# Nanobody mutations at the interface with a Halobacteriales DUF433 protein

A surface that mixes opposite charges with nonpolar side chains poses a chemical problem: a binder must cover the nonpolar parts while replacing the water it strips from polar groups. The site on this target, a DUF433 domain-containing protein from Halobacteriales, combined an acidic loop, several arginines and a partly nonpolar helix.

Target sequence: MSSVEVYGIVPGEESEIHDEPHIEGSRITVRYVYSQVEERGLRPESVADRYDLDLADVYAALTYYHRNPEVMGRVEKRRERLSEKAAEMTTLTPPHDRLRR

Starting nanobody (VHH): QVQLVETGGGLVQPGGSLRLSCAASGFTLINYDMGWARQVPGKGLEWVSYISVDGFTLYQSSVKGRFTISRDNAKSTVYLQMNSLKPEDTAVYYCARRKPGRSYYDFVFNFAYWGQGTQVTVSS

Folding the sequences together gives this model.
Amino acid sequence: MSSVEVYGIVPGEESEIHDEPHIEGSRITVRYVYSQVEERGLRPESVADRYDLDLADVYAALTYYHRNPEVMGRVEKRRERLSEKAAEMTTLTPPHDRLRR
Amino acid sequence: QVQLVETGGGLVQPGGSLRLSCAASGFTLINYDMGWARQVPGKGLEWVSYISVDGFTLYQSSVKGRFTISRDNAKSTVYLQMNSLKPEDTAVYYCARRKPGRSYYDFVFNFAYWGQGTQVTVSS
């Protein structure tokens, strides 16, 4: 099932900088914009000002969220799985050149 | 030049609290996922907590519910509030910046820059 494209929003599978849908040129995700506006009740203009975003990009993120419920549902499930897996981990596999003794 | 400086460590009794700070310079903090790791004496490096640019947080099970990671992008600082401390929390705590990458899950393999660490000792 394909996603509905929204200008200014990069799907995660097409991105080099984030595996979630996000604003082009930024790591600010669609999920985050949704949380600030729809969950916290901030005005879109306030979110744009706070994060130095174009207002058009904030509306694009909200549009993407509501036009792609299956994609956004997968984002939520992936975050839940990460939270569960992280809670079970106790030891890092450290980066090779940054290993501390 | 990327620099991370941890402060706030010290000696504390079991059940006590500490707040660690990580002062970041040489980059714009708002653009980066950040985390905390610790090295327990005689053990390897252990991840503790993670916070994404957009506030998504992850915690290791041994600290979940007791530790809280946060960020203040205006002050270029990451915090770790540590409550209900136990002797097994004794470690050197490091702040780390994640390499840019697509997946939250790869954070354990993608920390690129580390601070000098701050010692936390939980003992009677």

All structures and the direction of every binding change were computed, and none was confirmed by measurement. Numbering is sequential along each chain and follows no antibody scheme. Residues belong to the nanobody unless assigned to the target.

## The CDR loops at the charged face

With tyrosine 59 to histidine in CDR2 and tyrosine 105 to glutamine in CDR3, predicted association seemed to hold. Tyr59 had only grazed target Ala86 and Ala87, while Tyr105 had rested on target Leu82 and Lys85. The variant could not be placed reliably, leaving this tolerance unexplained, and the starting design was retained.

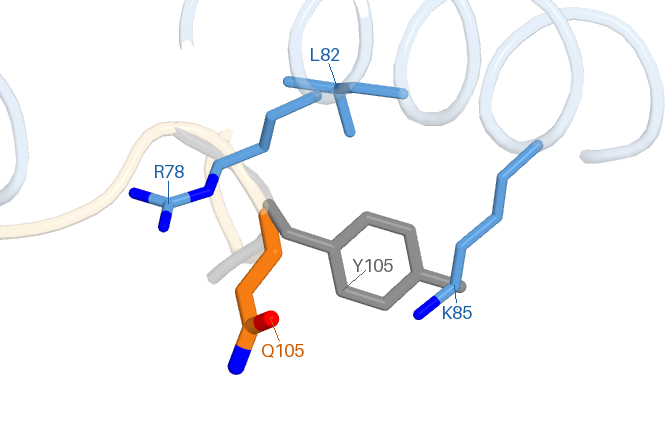
Tyrosine 105 to glutamine beside target Arg78, Leu82 and Lys85, with the old side chain gray, the new one orange and target residues blue. In every panel, a dashed line is a polar contact in that particular model; some don't hold up in repeat predictions, and the text doesn't count them.

Relative to the starting design, phenylalanine 56 to tyrosine in CDR2 with arginine 102 to histidine in CDR3 was predicted to disfavor complex formation. Phe56 had lain against target Arg79 and Leu82. Arg102 had stretched along target Glu16, His18 and Asp19, hydrogen bonding to the backbone of target Gly12 and Ser15. Histidine may have lacked that reach, but the pose was uncertain and neither mutation was isolated.

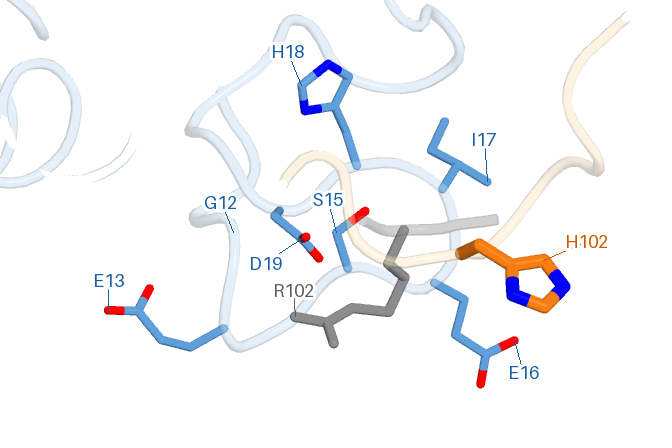
Arginine 102 to histidine beside target Gly12, Ser15, Glu16, His18 and Asp19.

Modelling glycine 101 to glutamine in CDR3 suggested unchanged binding. The hydrogen bond to target Arg27 persisted, presumably because it came from the backbone. Arg102 gained a salt bridge with target Asp19, without evident benefit, and the mutation was not kept.

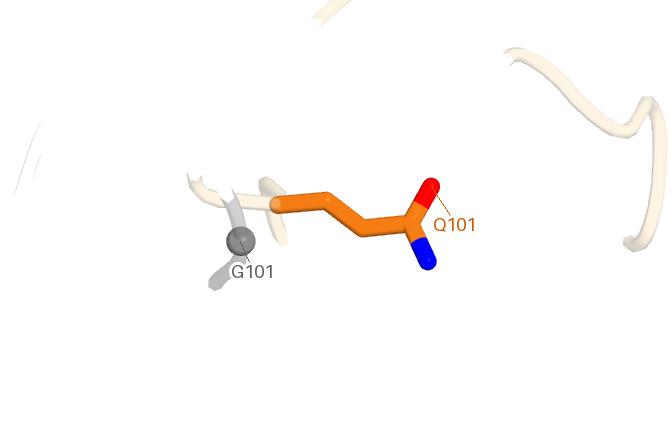
Glycine 101 to glutamine, with no target residue near enough to draw.

Predicted affinity for the serine 103 to glutamine variant in CDR3 stayed about the same. Serine's hydrogen bond to target Asp19 gave way to one from the backbone, which may have compensated. The starting design remained the best so far.

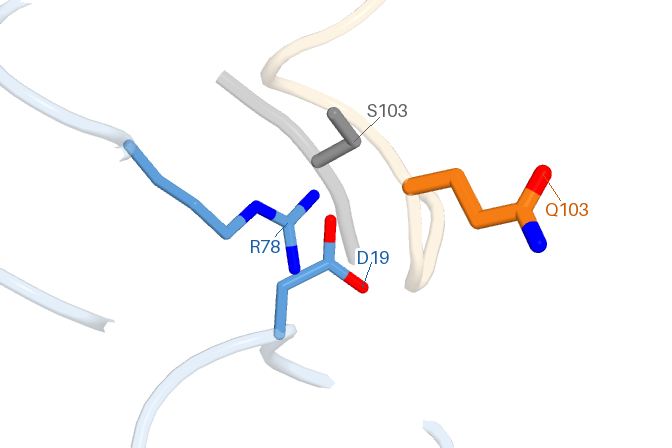
Serine 103 to glutamine beside target Asp19 and Arg78.

Tyrosine 104 to arginine with alanine 112 to glutamate, both in CDR3, was expected to be neutral for binding and was set aside. Like tyrosine, Arg104 hydrogen bonded to target His18 and touched target Leu82. It added a salt bridge with target Glu20, perhaps offset by repulsion from target Arg79, formerly a hydrogen-bond partner. Glu112 only brushed target Arg98.

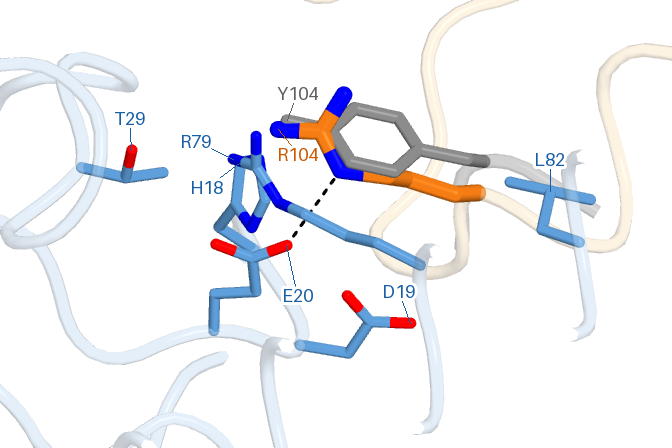
Tyrosine 104 to arginine beside target His18, Glu20, Arg79 and Leu82.

With arginine 102 to glutamate, computed association seemed to deteriorate. No dependable pose emerged, but a shorter, negative side chain would plausibly be repelled by the target's acidic loop and could not donate arginine's hydrogen bonds to its backbone.

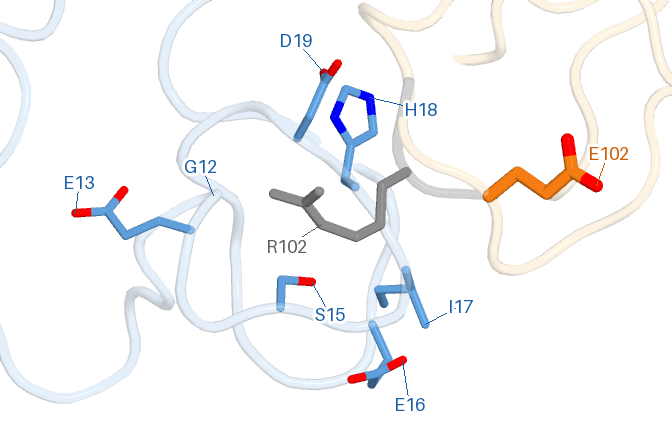
Arginine 102 to glutamate, laid onto the earlier design's pose, beside target Gly12, Ser15, Glu16 and Asp19.

Compared with the best design so far, aspartate 54 to histidine in CDR2 was predicted to disfavor complex formation. Asp54 had formed a salt bridge with target Arg79, hydrogen bonded to target Thr29 and touched target Tyr32. Histidine's contacts were unresolved, but the result suggested that the carboxylate was useful despite nearby target Glu20.

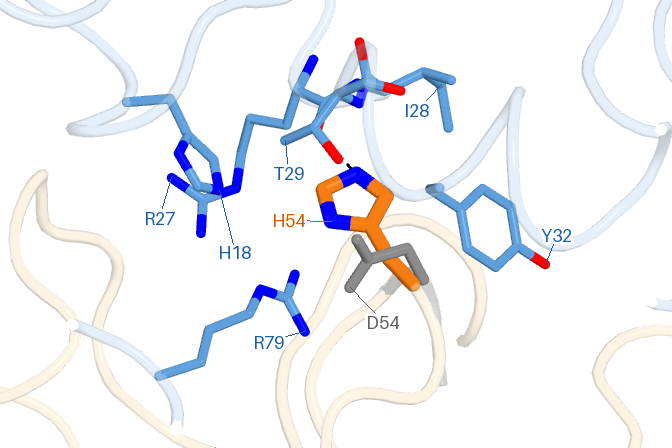
Aspartate 54 to histidine beside target Thr29, Tyr32 and Arg79.

Calculations on aspartate 33 to proline in CDR1 suggested poorer binding, so the starting design again stood. Proline could not reproduce the salt bridge with target Arg27 and may also have distorted the backbone. Without a reliable pose, these explanations could not be separated.

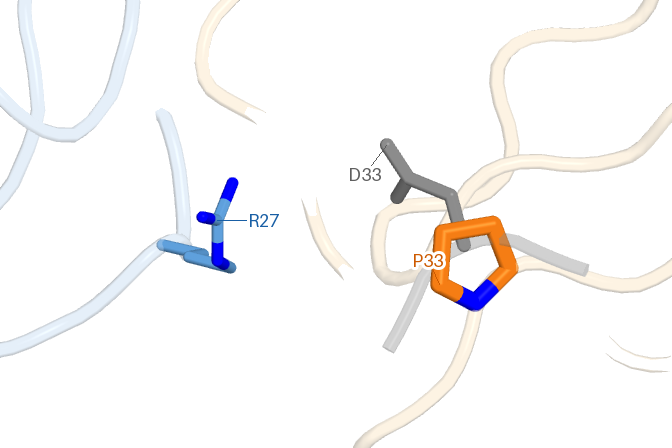
Aspartate 33 to proline beside target Arg27.

## The target helices and the interface rim

Predicted affinity for the variant combining tyrosine 105 to glutamate and valine 108 to leucine, both in CDR3, went up. Glu105 kept the contact with target Leu82 and exchanged packing on target Lys85 for a salt bridge with target Arg78. The longer Leu108 reached target Leu92 as well as Met89. Either charge pairing or wider nonpolar contact could have helped, and both mutations were carried forward.

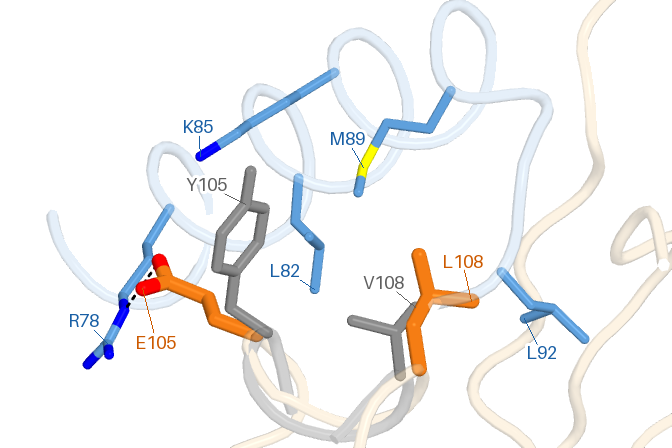
Tyrosine 105 to glutamate and valine 108 to leucine beside target Arg78, Leu82, Lys85, Met89 and Leu92.

Glycine 55 to glutamate in CDR2 was expected to benefit binding and was kept. Glycine had made no lasting contact, whereas glutamate lay against target Tyr32 and hydrogen bonded to it. The gain probably came from adding this interaction without displacing others.

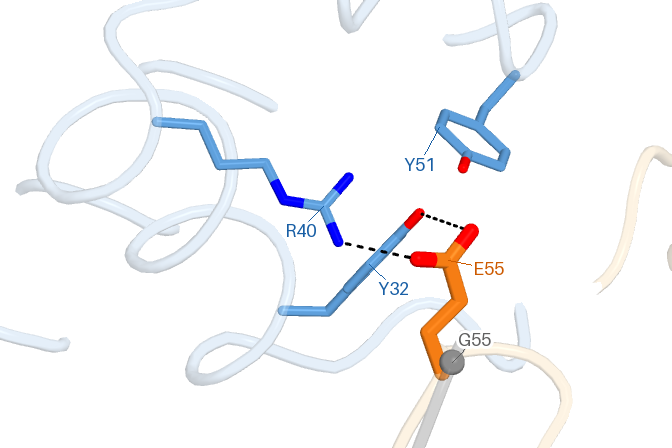
Glycine 55 to glutamate beside target Tyr32, Arg40 and Tyr51.

With phenylalanine 109 to lysine in CDR3, modelled association seemed to improve, and the mutation was retained. Phe109 had skimmed target Thr93, and lysine made no persistent contact. The effect may have been indirect, through the loop's conformation: Pro100 now met target Arg27, and Phe107 met target Leu82 and Met89.

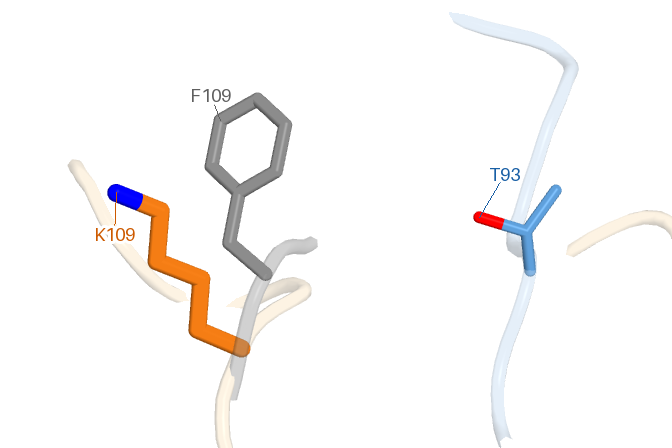
Phenylalanine 109 to lysine beside target Thr93.

## The polar patch around target His18 and Arg27

Relative to the best design so far, glycine 101 to serine with alanine 112 to valine was predicted to leave complex formation unaffected. Ser101 preserved the backbone hydrogen bond to target Arg27, as glutamine had, and position 112 merely traded a marginal contact with target Arg98 for one with target Pro95. Neither mutation was kept.

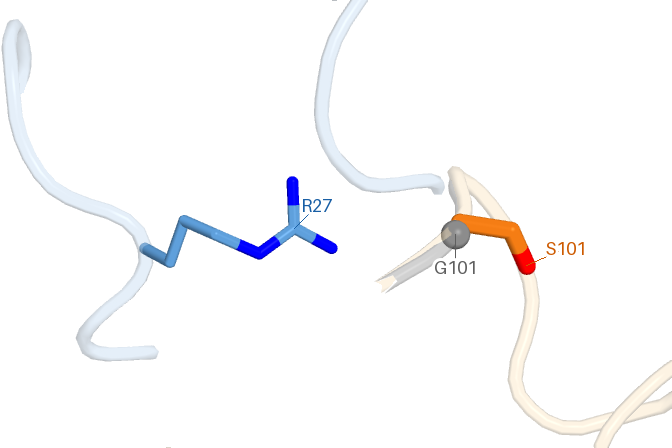
Glycine 101 to serine beside target Arg27.

Modelling aspartate 54 to tyrosine suggested much poorer binding. The ring lay against target Arg27, Ile28 and Tyr32, but the hydrogen bond to target Thr29 and salt bridge with target Arg79 disappeared. Together with the histidine step, this implied that aromatic bulk could not replace a small carboxylate here.

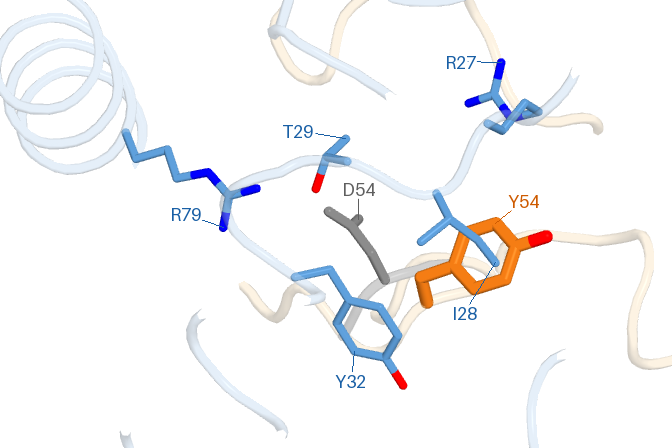
Aspartate 54 to tyrosine beside target Arg27, Ile28, Thr29, Tyr32 and Arg79.

Predicted affinity for tyrosine 59 to glutamate with tyrosine 104 to alanine went down sharply. Position 59 stayed peripheral, while Ala104 lost the hydrogen bond and packing with target His18. The recently gained Pro100 and Phe107 contacts also vanished. Since the tolerated Arg104 had still reached target His18, losing that reach was a plausible cause, although Glu59 could have contributed.

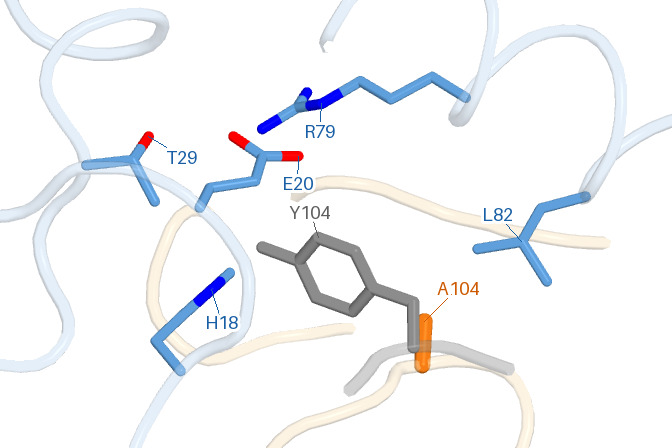
Tyrosine 104 to alanine beside target His18, Glu20, Arg79 and Leu82.

Serine 103 to tyrosine was expected to be detrimental to binding. Tyrosine bonded to target Asp19 through its backbone and added packing and a hydrogen bond with target His18, but Arg102 lost contact with target Glu16 and Ile17. The rigid ring may have crowded its neighbor in a way that flexible glutamine had not.

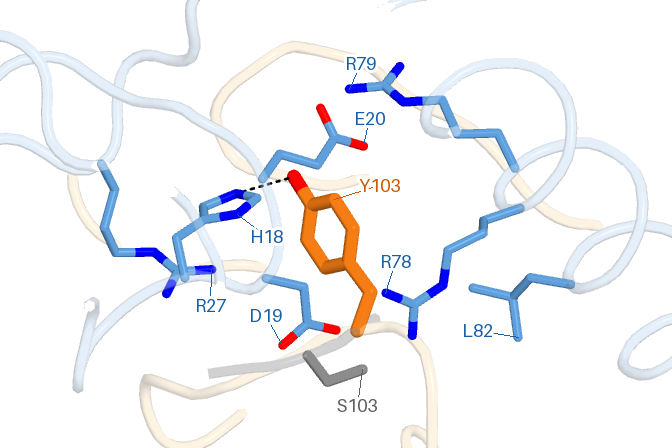
Serine 103 to tyrosine beside target His18, Asp19, Glu20 and Arg27.

## Supporting positions and the CDR2 face

With asparagine 31 to phenylalanine in CDR1, predicted association seemed to hold. Neither side chain engaged the target consistently. Elsewhere, Glu55 gained a salt bridge with target Arg40 while Phe107 left target Leu82, changes that may have balanced. The mutation was not adopted.

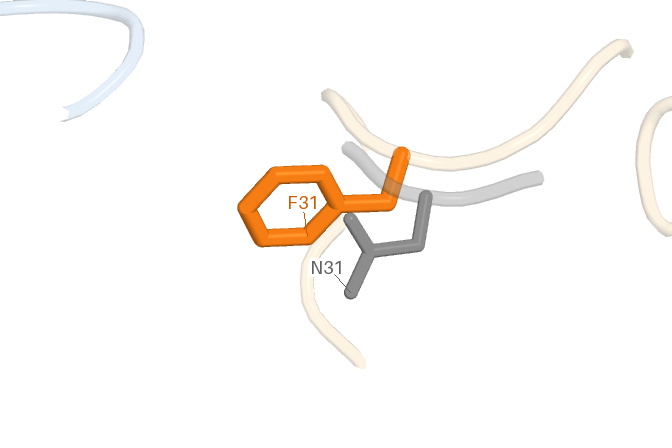
Asparagine 31 to phenylalanine, with no target residue near enough to draw.

Against the best design so far, serine 52 to alanine in CDR2 with arginine 98 to leucine in CDR3 was predicted to favor complex formation, and both were kept. Neither position made steady target contact before or after. However, Asp33 regained its salt bridge with target Arg27, which had lapsed in the intervening steps, Glu105 settled against target Arg78, and Phe111 reached target Leu92. Removing a positive charge that had initially lain near target Arg27 may have helped, but neither mutation was tested alone.

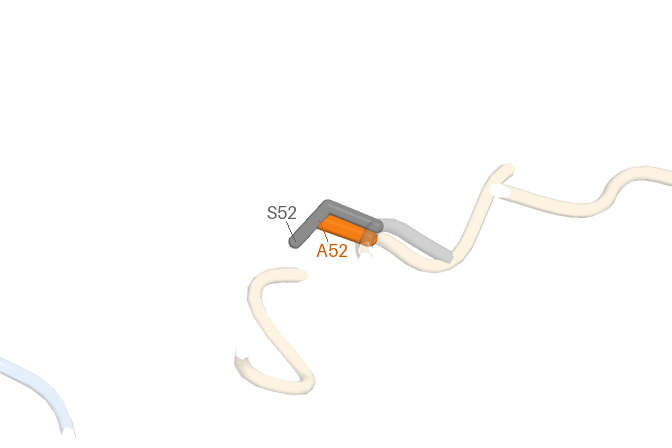
Serine 52 to alanine, with no target residue near enough to draw.

Calculations on phenylalanine 56 to methionine with tyrosine 59 to leucine suggested poorer binding. Met56 retained phenylalanine's contact with target Arg79 but not with target Leu82, and Leu59 remained marginal. Lys64 gained a hydrogen bond to target Ser83. Reduced coverage of the helix may have outweighed it, although the two mutations were not separated.

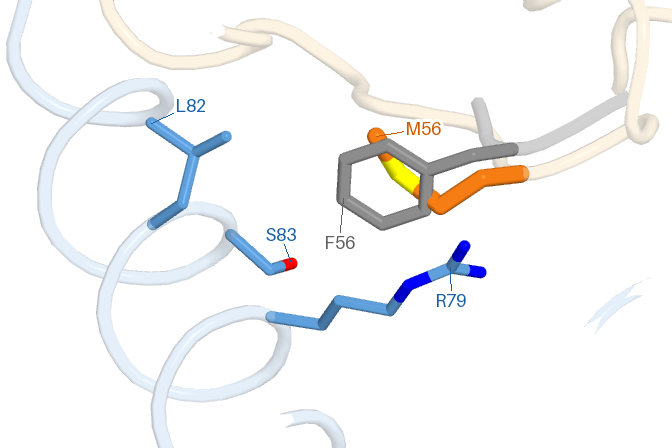
Phenylalanine 56 to methionine beside target Arg79, Leu82 and Ser83.

## The whole interface

The best design overall carried serine 52 to alanine, glycine 55 to glutamate, arginine 98 to leucine, tyrosine 105 to glutamate, valine 108 to leucine and phenylalanine 109 to lysine. Its predicted binding was far better than that of the starting design, with moderate confidence in the modelled interface.

Final sequence: QVQLVETGGGLVQPGGSLRLSCAASGFTLINYDMGWARQVPGKGLEWVSYIAVDEFTLYQSSVKGRFTISRDNAKSTVYLQMNSLKPEDTAVYYCARLKPGRSYEDFLKNFAYWGQGTQVTVSS

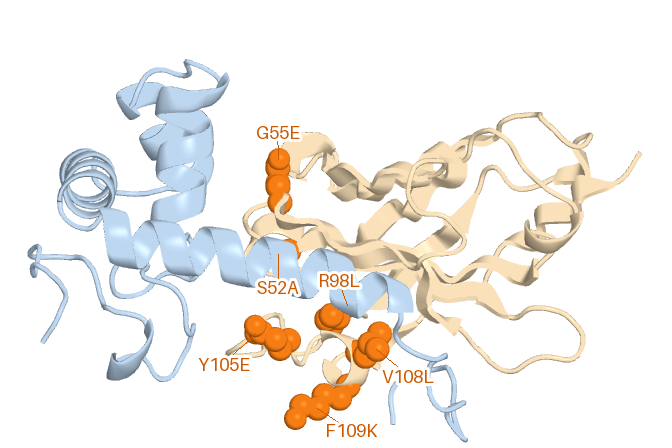
The final complex, with the target pale blue, the nanobody pale orange and side chains that differ from the start as orange spheres.

The predictions favored acidic residues facing the target's arginines: Asp33 at target Arg27, Asp54 at target Arg79 and, within a paired change, Glu105 at target Arg78. They also favored Glu55 against target Tyr32, Arg102 along the acidic loop, and a side chain at 104 long enough to hydrogen bond to target His18. Nonpolar residues, including Leu45, Trp47, Phe56, Leu58 and Leu108, covered the target from Leu82 to Leu92. Just outside the contact surface, lysine was preferred to phenylalanine at 109, and Ala52 with Leu98 to the original pair.

The predictions argued against aromatic rings at 54, proline at 33, glutamate at 102 and tyrosine at 103. Less certainly, because the evidence came from paired mutations, they also argued against shortening Tyr104 to alanine or replacing Phe56.